# Tuning a minibinder against a bacterial DUF3617 domain-containing protein

Target sequence: MHNYLYVALISLFISSAWAETPKDMPKRKSGLWDLSMKMDAGPAPMRMQQCVDEKSDDLMQQQGEKQTKANCSKNTFSKAGNRVTSESVCKIGETTATTKAVFSGDFSTAYRGEIHSSYSPPMHGMKESNQTIEAKWLGPCKTGQKPGDVMMPGMGTMNPAEMMKNLPKGVGGR

Starting binder: PANIFAFLIQKALKYQLLVAIYMKKRKKRDEEDDGMTEEEKKEETERVFKKNFLISYLLMYFGLEVDDD

Structure prediction before any mutation:
Amino acid sequence: MHNYLYVALISLFISSAWAETPKDMPKRKSGLWDLSMKMDAGPAPMRMQQCVDEKSDDLMQQQGEKQTKANCSKNTFSKAGNRVTSESVCKIGETTATTKAVFSGDFSTAYRGEIHSSYSPPMHGMKESNQTIEAKWLGPCKTGQKPGDVMMPGMGTMNPAEMMKNLPKGVGGR
Amino acid sequence: PANIFAFLIQKALKYQLLVAIYMKKRKKRDEEDDGMTEEEKKEETERVFKKNFLISYLLMYFGLEVDDD
Repeated sequence: MHNYLYVALISLFISSAWAETPKDMPKRKSGLWDLSMKMDAGPAPMRMQQCVDEKSDDLMQQQGEKQTKANCSKNTFSKAGNRVTSESVCKIGETTATTKAVFSGDFSTAYRGEIHSSYSPPMHGMKESNQTIEAKWLGPCKTGQKPGDVMMPGMGTMNPAEMMKNLPKGVGGR
Repeated sequence: PANIFAFLIQKALKYQLLVAIYMKKRKKRDEEDDGMTEEEKKEETERVFKKNFLISYLLMYFGLEVDDD
């Protein structure tokens, strides 16, 4: 069953939650972003920087939607002011993750996410998790950085095009 | 519809999976006597975890996934 109908233009625009489509959602400012992810019982927080532009960011958002459609039986969100609450039910391998997340900030220059998930069956013995995501715009990308570049302490700079040239066997679409 | 939150949730889920694998592997490694200090074991396991997440993050641009753990 199609969850979208390409019906008359009027019906499509009227029934579309355009206020909640990519065109209404805040976009990250182009430039250098500082990103971190942390879990309560995990390794030290993962920190990285990414040079972004609108085109590369739109691509990442589209891939996120593709993965959501492929893996999730529920994916809803609601927005109130500078807060977005999300609820999802998604498969990860043989496990189903039920996730409730709250994102806050202006999203164009900074945001924070608090993410709680529970797993059925437990995922490698983990029954639940609490995760924090933080992101902050730092200004323009530095000289020599290109959109898509990701920098992680101790690992240098990585780029999607460079990654495709050096893919090991067994990495790729399944 | 494309939006940043779908991306954030998918990356959060991948991060959760890789953390779960990291915790399991670190526990197994902590039980082995391989001549490494506890700090060396931790550093090596964390480096592998970071590498795997970074690869997964970059492959998302192409709609690809890292094959198995």

Every structure here is computed, and every verdict on binding comes from a prediction of the interface rather than a measurement.

## The second helix and its surroundings

We begin with two substitutions in the binder, K51I and L64T. K51, on the second helix, rests against target M155, while L64, in the loop beyond, touches target M164 and G172. The prediction flags no real change in affinity, so the starting design remains our parent sequence. I51 still meets M155, but T64 finds no lasting partner, suggesting that this loop contact contributes little.

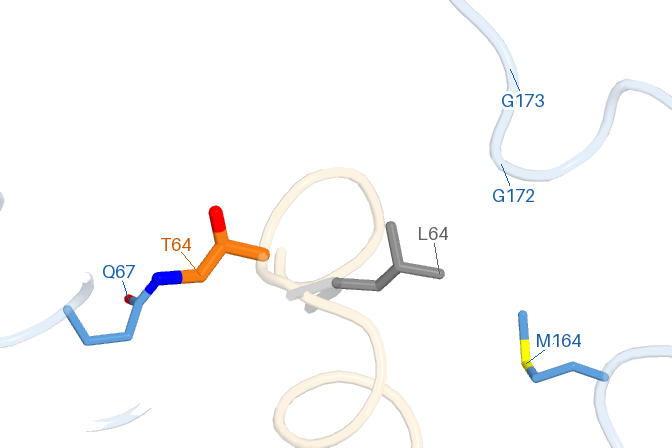
L64T near target Q67, M164 and G172, with the old side chain gray, the new one orange and target residues blue. In every panel, a dashed line is a polar contact in that particular model; some don't hold up in repeat predictions, and the text doesn't count them.

Next come E46Y and Y57H. E46 only grazes target A44; Y57 lies against target M48 and V150 and hydrogen-bonds to Q50. The predicted consequence is stronger binding, and both substitutions enter the parent sequence. Y46 reaches target P43 and A44, hydrogen-bonding to the latter's backbone, while the smaller H57 keeps M48 and the Q50 bond. Added packing or a better-fitting polar ring could be responsible.

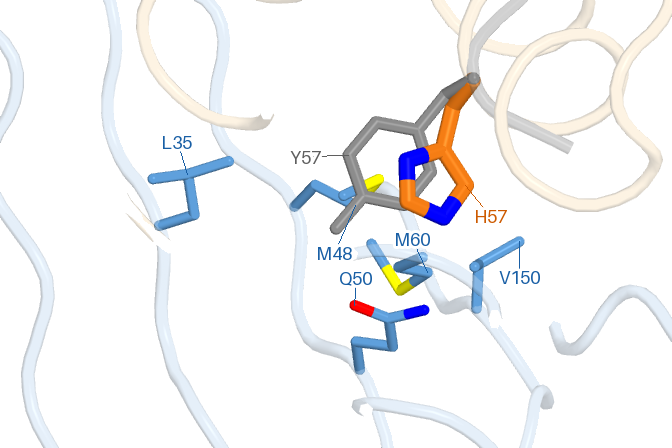
Y57H beside target M48, Q50 and V150.

## Where the helices meet the target's methionines

Now consider Y15V with L58F. Y15, on the first helix, touches target M37, K38, M39, M46 and Q131 and hydrogen-bonds to the M37 backbone. L58 contacts target P160 and M163. In the modelled complex this variant is affinity-neutral, and we leave it behind. V15 scarcely reaches the target, whereas F58 adds target V150 and M158, so a loss and a gain may cancel.

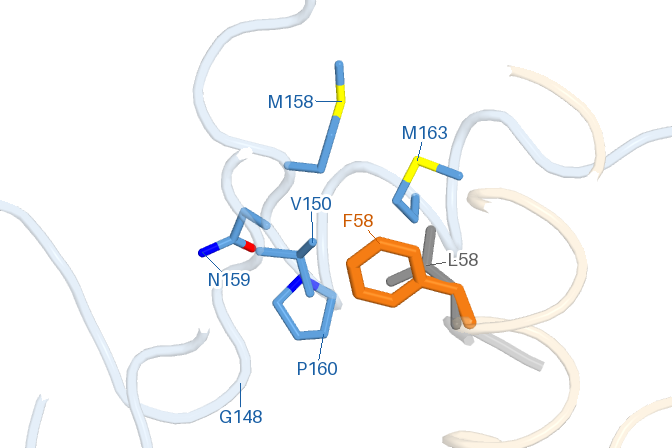
L58F among target V150, M158, P160 and M163.

What about Y15F alone, removing just the hydroxyl that bonds to target M37? It is a predicted gain for binding and joins the parent sequence. F15 keeps the tyrosine's packing partners, and the backbone of binder A12 gains a hydrogen bond to target Q131. Burying a hydroxyl among methionines may cost more than its hydrogen bond repays.

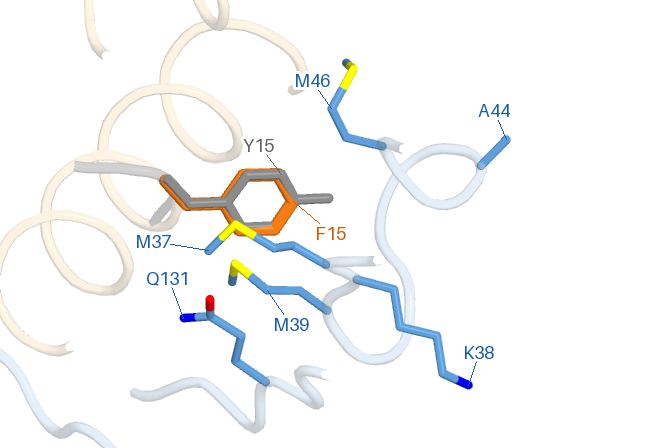
Y15F beside target M37, K38, M39, M46 and Q131.

The next variant combines Q10L, A20L, F49M and E65D. Q10 touches target Q67 and hydrogen-bonds to T68, and A20 meets target M123 and H124. F49 lies on target P43 and M46, while E65 brushes target Y4. Together they yield a binder predicted to be tighter, and all four are carried forward. L10 gives up the hydrogen bond but adds target C90, and L20 extends to target M126. M49 keeps the same partners, and D65 remains peripheral. Broader hydrophobic coverage is a plausible reason, though no single substitution can take the credit.

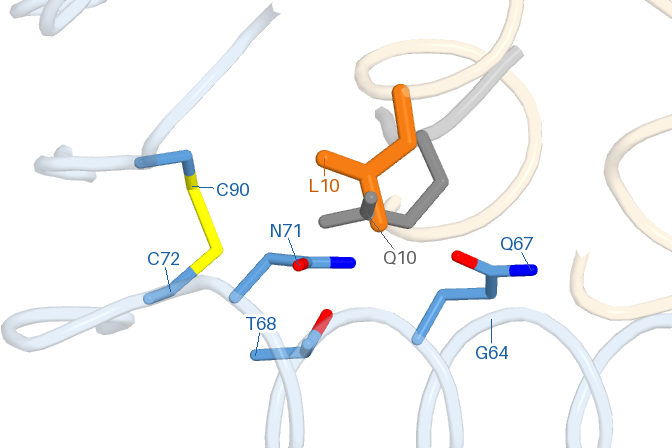
Q10L near target Q67, T68 and C90.

## Hydrophobic side chains on both helices

We turn to A2M, L8M, L58N and F62D. The backbone of A2 hydrogen-bonds to target Q61, and L8 touches target Y111 and I133. L58 and F62 together cover target P160, M163, M164 and L167. The prediction flags a large affinity loss, so the parent sequence stands. The binder shifts position: M8 contacts target F103 and Y111, but M2 and N58 make only glancing contact, and D62 holds nothing steadily. Polar groups at 58 and 62 probably suit this greasy patch poorly.

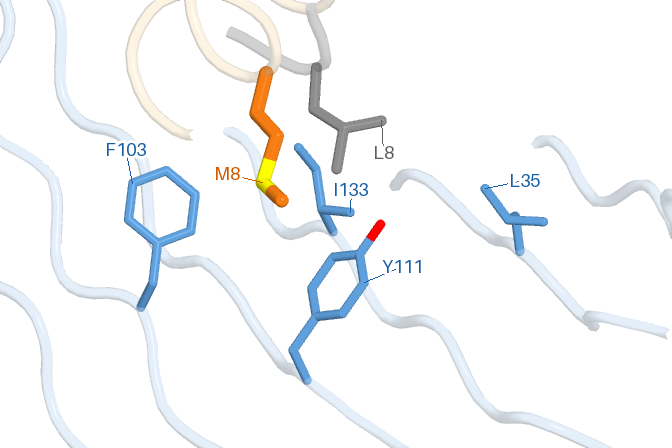
L8M among target L35, F103, Y111 and I133.

Now take F7I, L13F, K50I and L64I. F7 meets target M60 and Q63, and L13 sits against target I92, A97 and Y119. K50 touches target M152 and hydrogen-bonds to the P153 backbone; L64 now rests on target V171. The computed consequence is greatly weakened binding, and the variant is dropped. No reliable arrangement of the complex emerges, so we have no new contacts to interpret. Crowding at 13, or loss of the ring at 7 or the hydrogen bond at 50, are only possibilities.

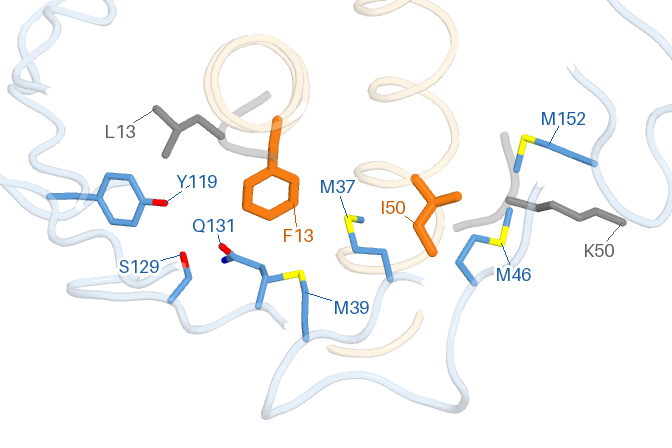
L13F and K50I, shown with target M39, M46, Y119 and M152.

L8Q puts a polar amide where leucine meets target Y111 and I133. Within the predicted complex it is an affinity-neutral change, and we keep L8. Q8 leans on target F103 instead, so this position apparently does not depend on leucine's particular contacts.

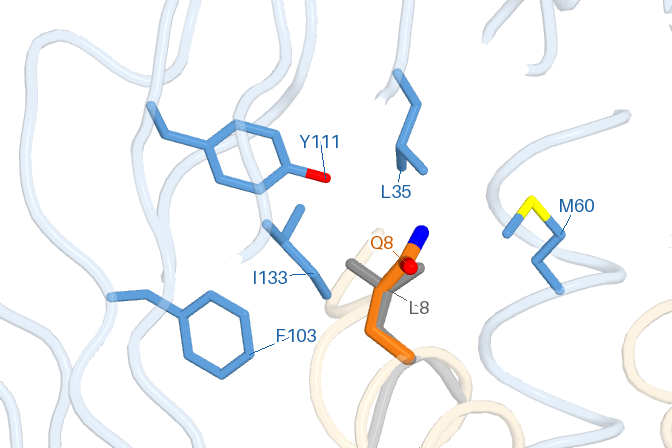
L8Q near target F103, Y111 and I133.

Y46H shrinks a binder ring that, in the current parent sequence, lies against target M46. It is predicted to be binding-neutral, and Y46 stays. H46 hardly reaches that methionine, suggesting that the contact is dispensable.

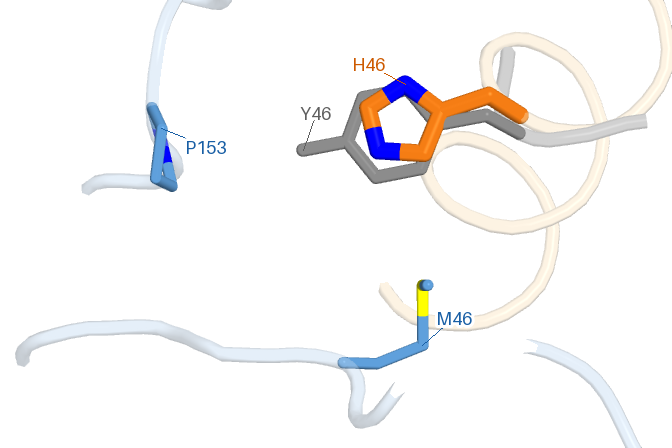
Binder substitution Y46H beside target M46 and P153.

Next we combine I4Q, F7L, K14M and Y46L. I4 touches target R28 and M60, and F7 touches target M60 and Q63. K14 skims target Q67 and I92, and Y46 rests on target M46. The result is a binder modelled as much looser, which we discard. Q4 moves to target Q61 and hydrogen-bonds to the P26 backbone, L7 retains only M60, and neither M14 nor L46 has a steady partner. Binder I9 and L10 also lose contacts. The start of the first helix may have come unseated; both variants that replace F7 fare badly in prediction, though neither isolates it.

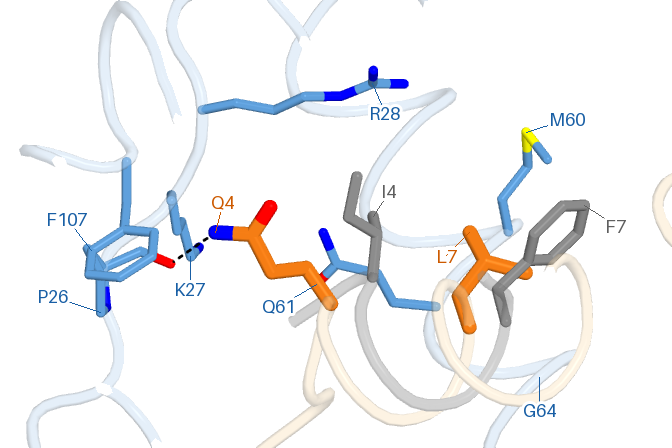
I4Q and F7L near target P26, R28, M60 and Q61.

## Along the target's strands and adjoining loops

Here are A6Q and F53W. A6 touches target G64 and F77, while F53 spans target M37, M46, R47, M48 and M152. The prediction flags essentially unchanged affinity, and neither is adopted. Q6 adds target E65, and W53 trades target R47 for L35, while binder A12 and L13 lose some packing. There seems to be room for larger side chains, but no net reward.

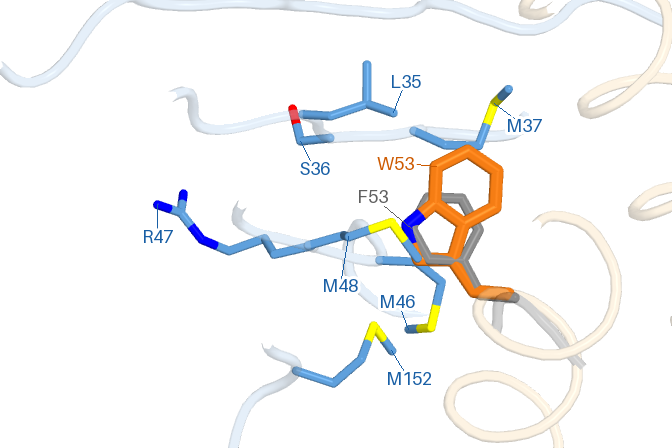
F53W among target L35, M37, M46, M48 and M152.

We return to L8M, this time alone, again replacing the leucine against target Y111 and I133. The expected consequence is preserved binding, with no change to the parent sequence. M8 settles against target L35 and I133. This tolerance points to A2M, L58N or F62D as the likelier source of the earlier large loss.

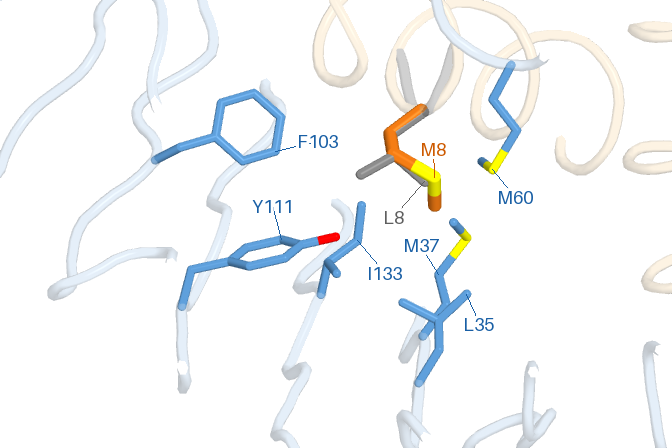
L8M near target L35, Y111 and I133.

Now try L13I, Q16F, L17P and L54V. L13 contacts target I92, A97 and Y119; Q16 meets target M39, M123, M126 and S129. L17 touches target I92 and M123, and L54 touches target M152 and M158. In the computed complex this variant reduces affinity, so we set it aside. I13 swaps A97 and Y119 for target T99, F16 swaps M123 for Y119, P17 loses I92, and V54 trades M152 for target M155. Proline, which lacks a backbone NH, may disturb the helix, and the β-branched replacements are also less suited to helices than leucine.

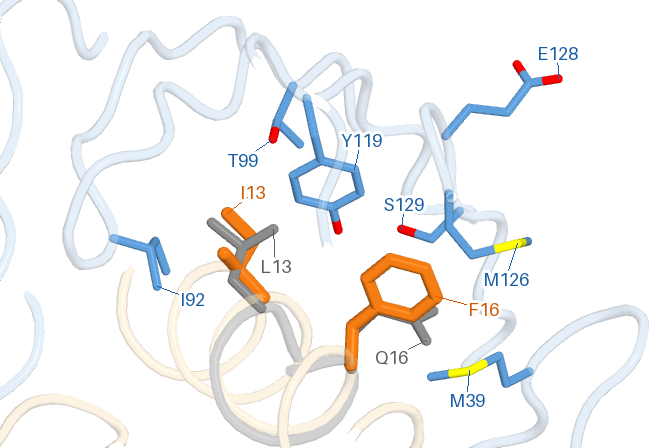
Q16F and L13I among target M39, I92, T99, Y119 and M126.

## Near the target's glutamines

The next pair is H57F and V66D. H57 now rests on target M48, near Q50, while V66 has no regular partner. The pair is a predicted loss for binding and is not retained. F57 actually touches more, adding target M60 and V150, and D66 stays unengaged. The new contacts do not explain the loss. Position 57 may prefer a small polar ring, but the added charge at 66 could also matter.

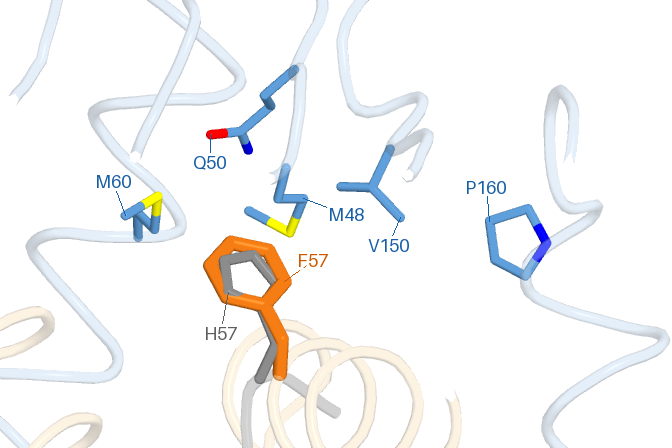
H57F beside target M48, Q50, M60 and V150.

Consider L8E, L10M, K14R and L20K. L8 meets target Y111 and I133, and L10 meets target Q67, T68 and C90. K14 brushes target Q67 and I92, and L20 covers target M123, H124 and M126. Together they yield a binder predicted to match the parent sequence, which we keep. E8 makes only faint contacts, M10 and K20 preserve their predecessors' partners, and R14 hydrogen-bonds to Q67 while lying against I92. Lysine's long hydrocarbon stem can presumably stand in for leucine at 20.

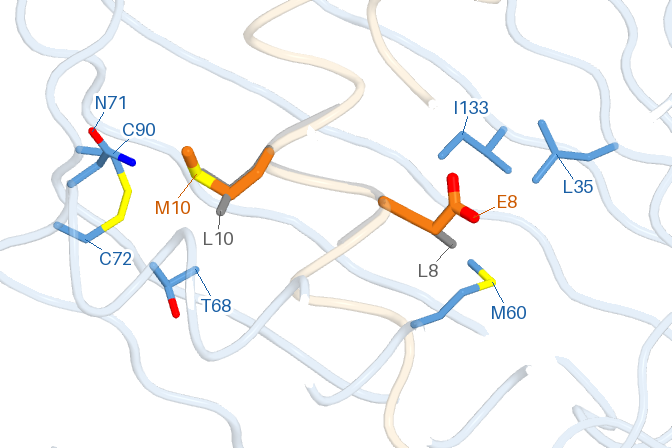
L10M and L8E near target L35, T68, C90 and I133.

## The whole interface

The best design carries Q10L, Y15F, A20L, E46Y, F49M, Y57H and E65D. It is predicted to bind far better than the start, with a confidently modelled interface.

Final binder: PANIFAFLILKALKFQLLVLIYMKKRKKRDEEDDGMTEEEKKEETYRVMKKNFLISHLLMYFGLDVDDD

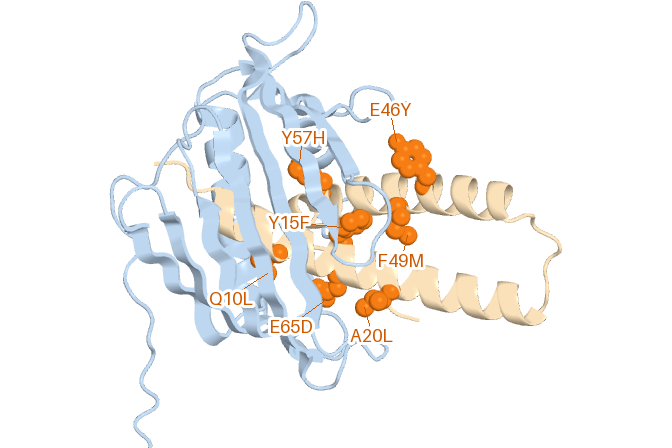
The final complex, with the target pale blue, the binder pale orange and side chains that differ from the start as orange spheres.

The predictions favor two intact helices laying mostly hydrophobic side chains across a methionine-rich target. On the first, binder I4 and F7 cover target M60, F5 and I9 meet target F103, and L13 and L17 meet target I92. Position 15 is best served by phenylalanine against target M39 and M46, the only gain traced to a single substitution. Longer side chains with hydrocarbon surface appear to suit positions 10 and 20.

On the second helix, the models favor an aromatic at 53 among target M37, M46 and M48, histidine at 57, and hydrophobic residues at 58 and 62 against target P160, M163 and M164. Position 8 is permissive, and 46 accepts histidine as readily as tyrosine.

The things to avoid are inferred from combined substitutions: polar residues at 4, 58 or 62, replacing F7 or L13, and proline within the first helix. Extra contacts alone do not reliably improve predicted binding.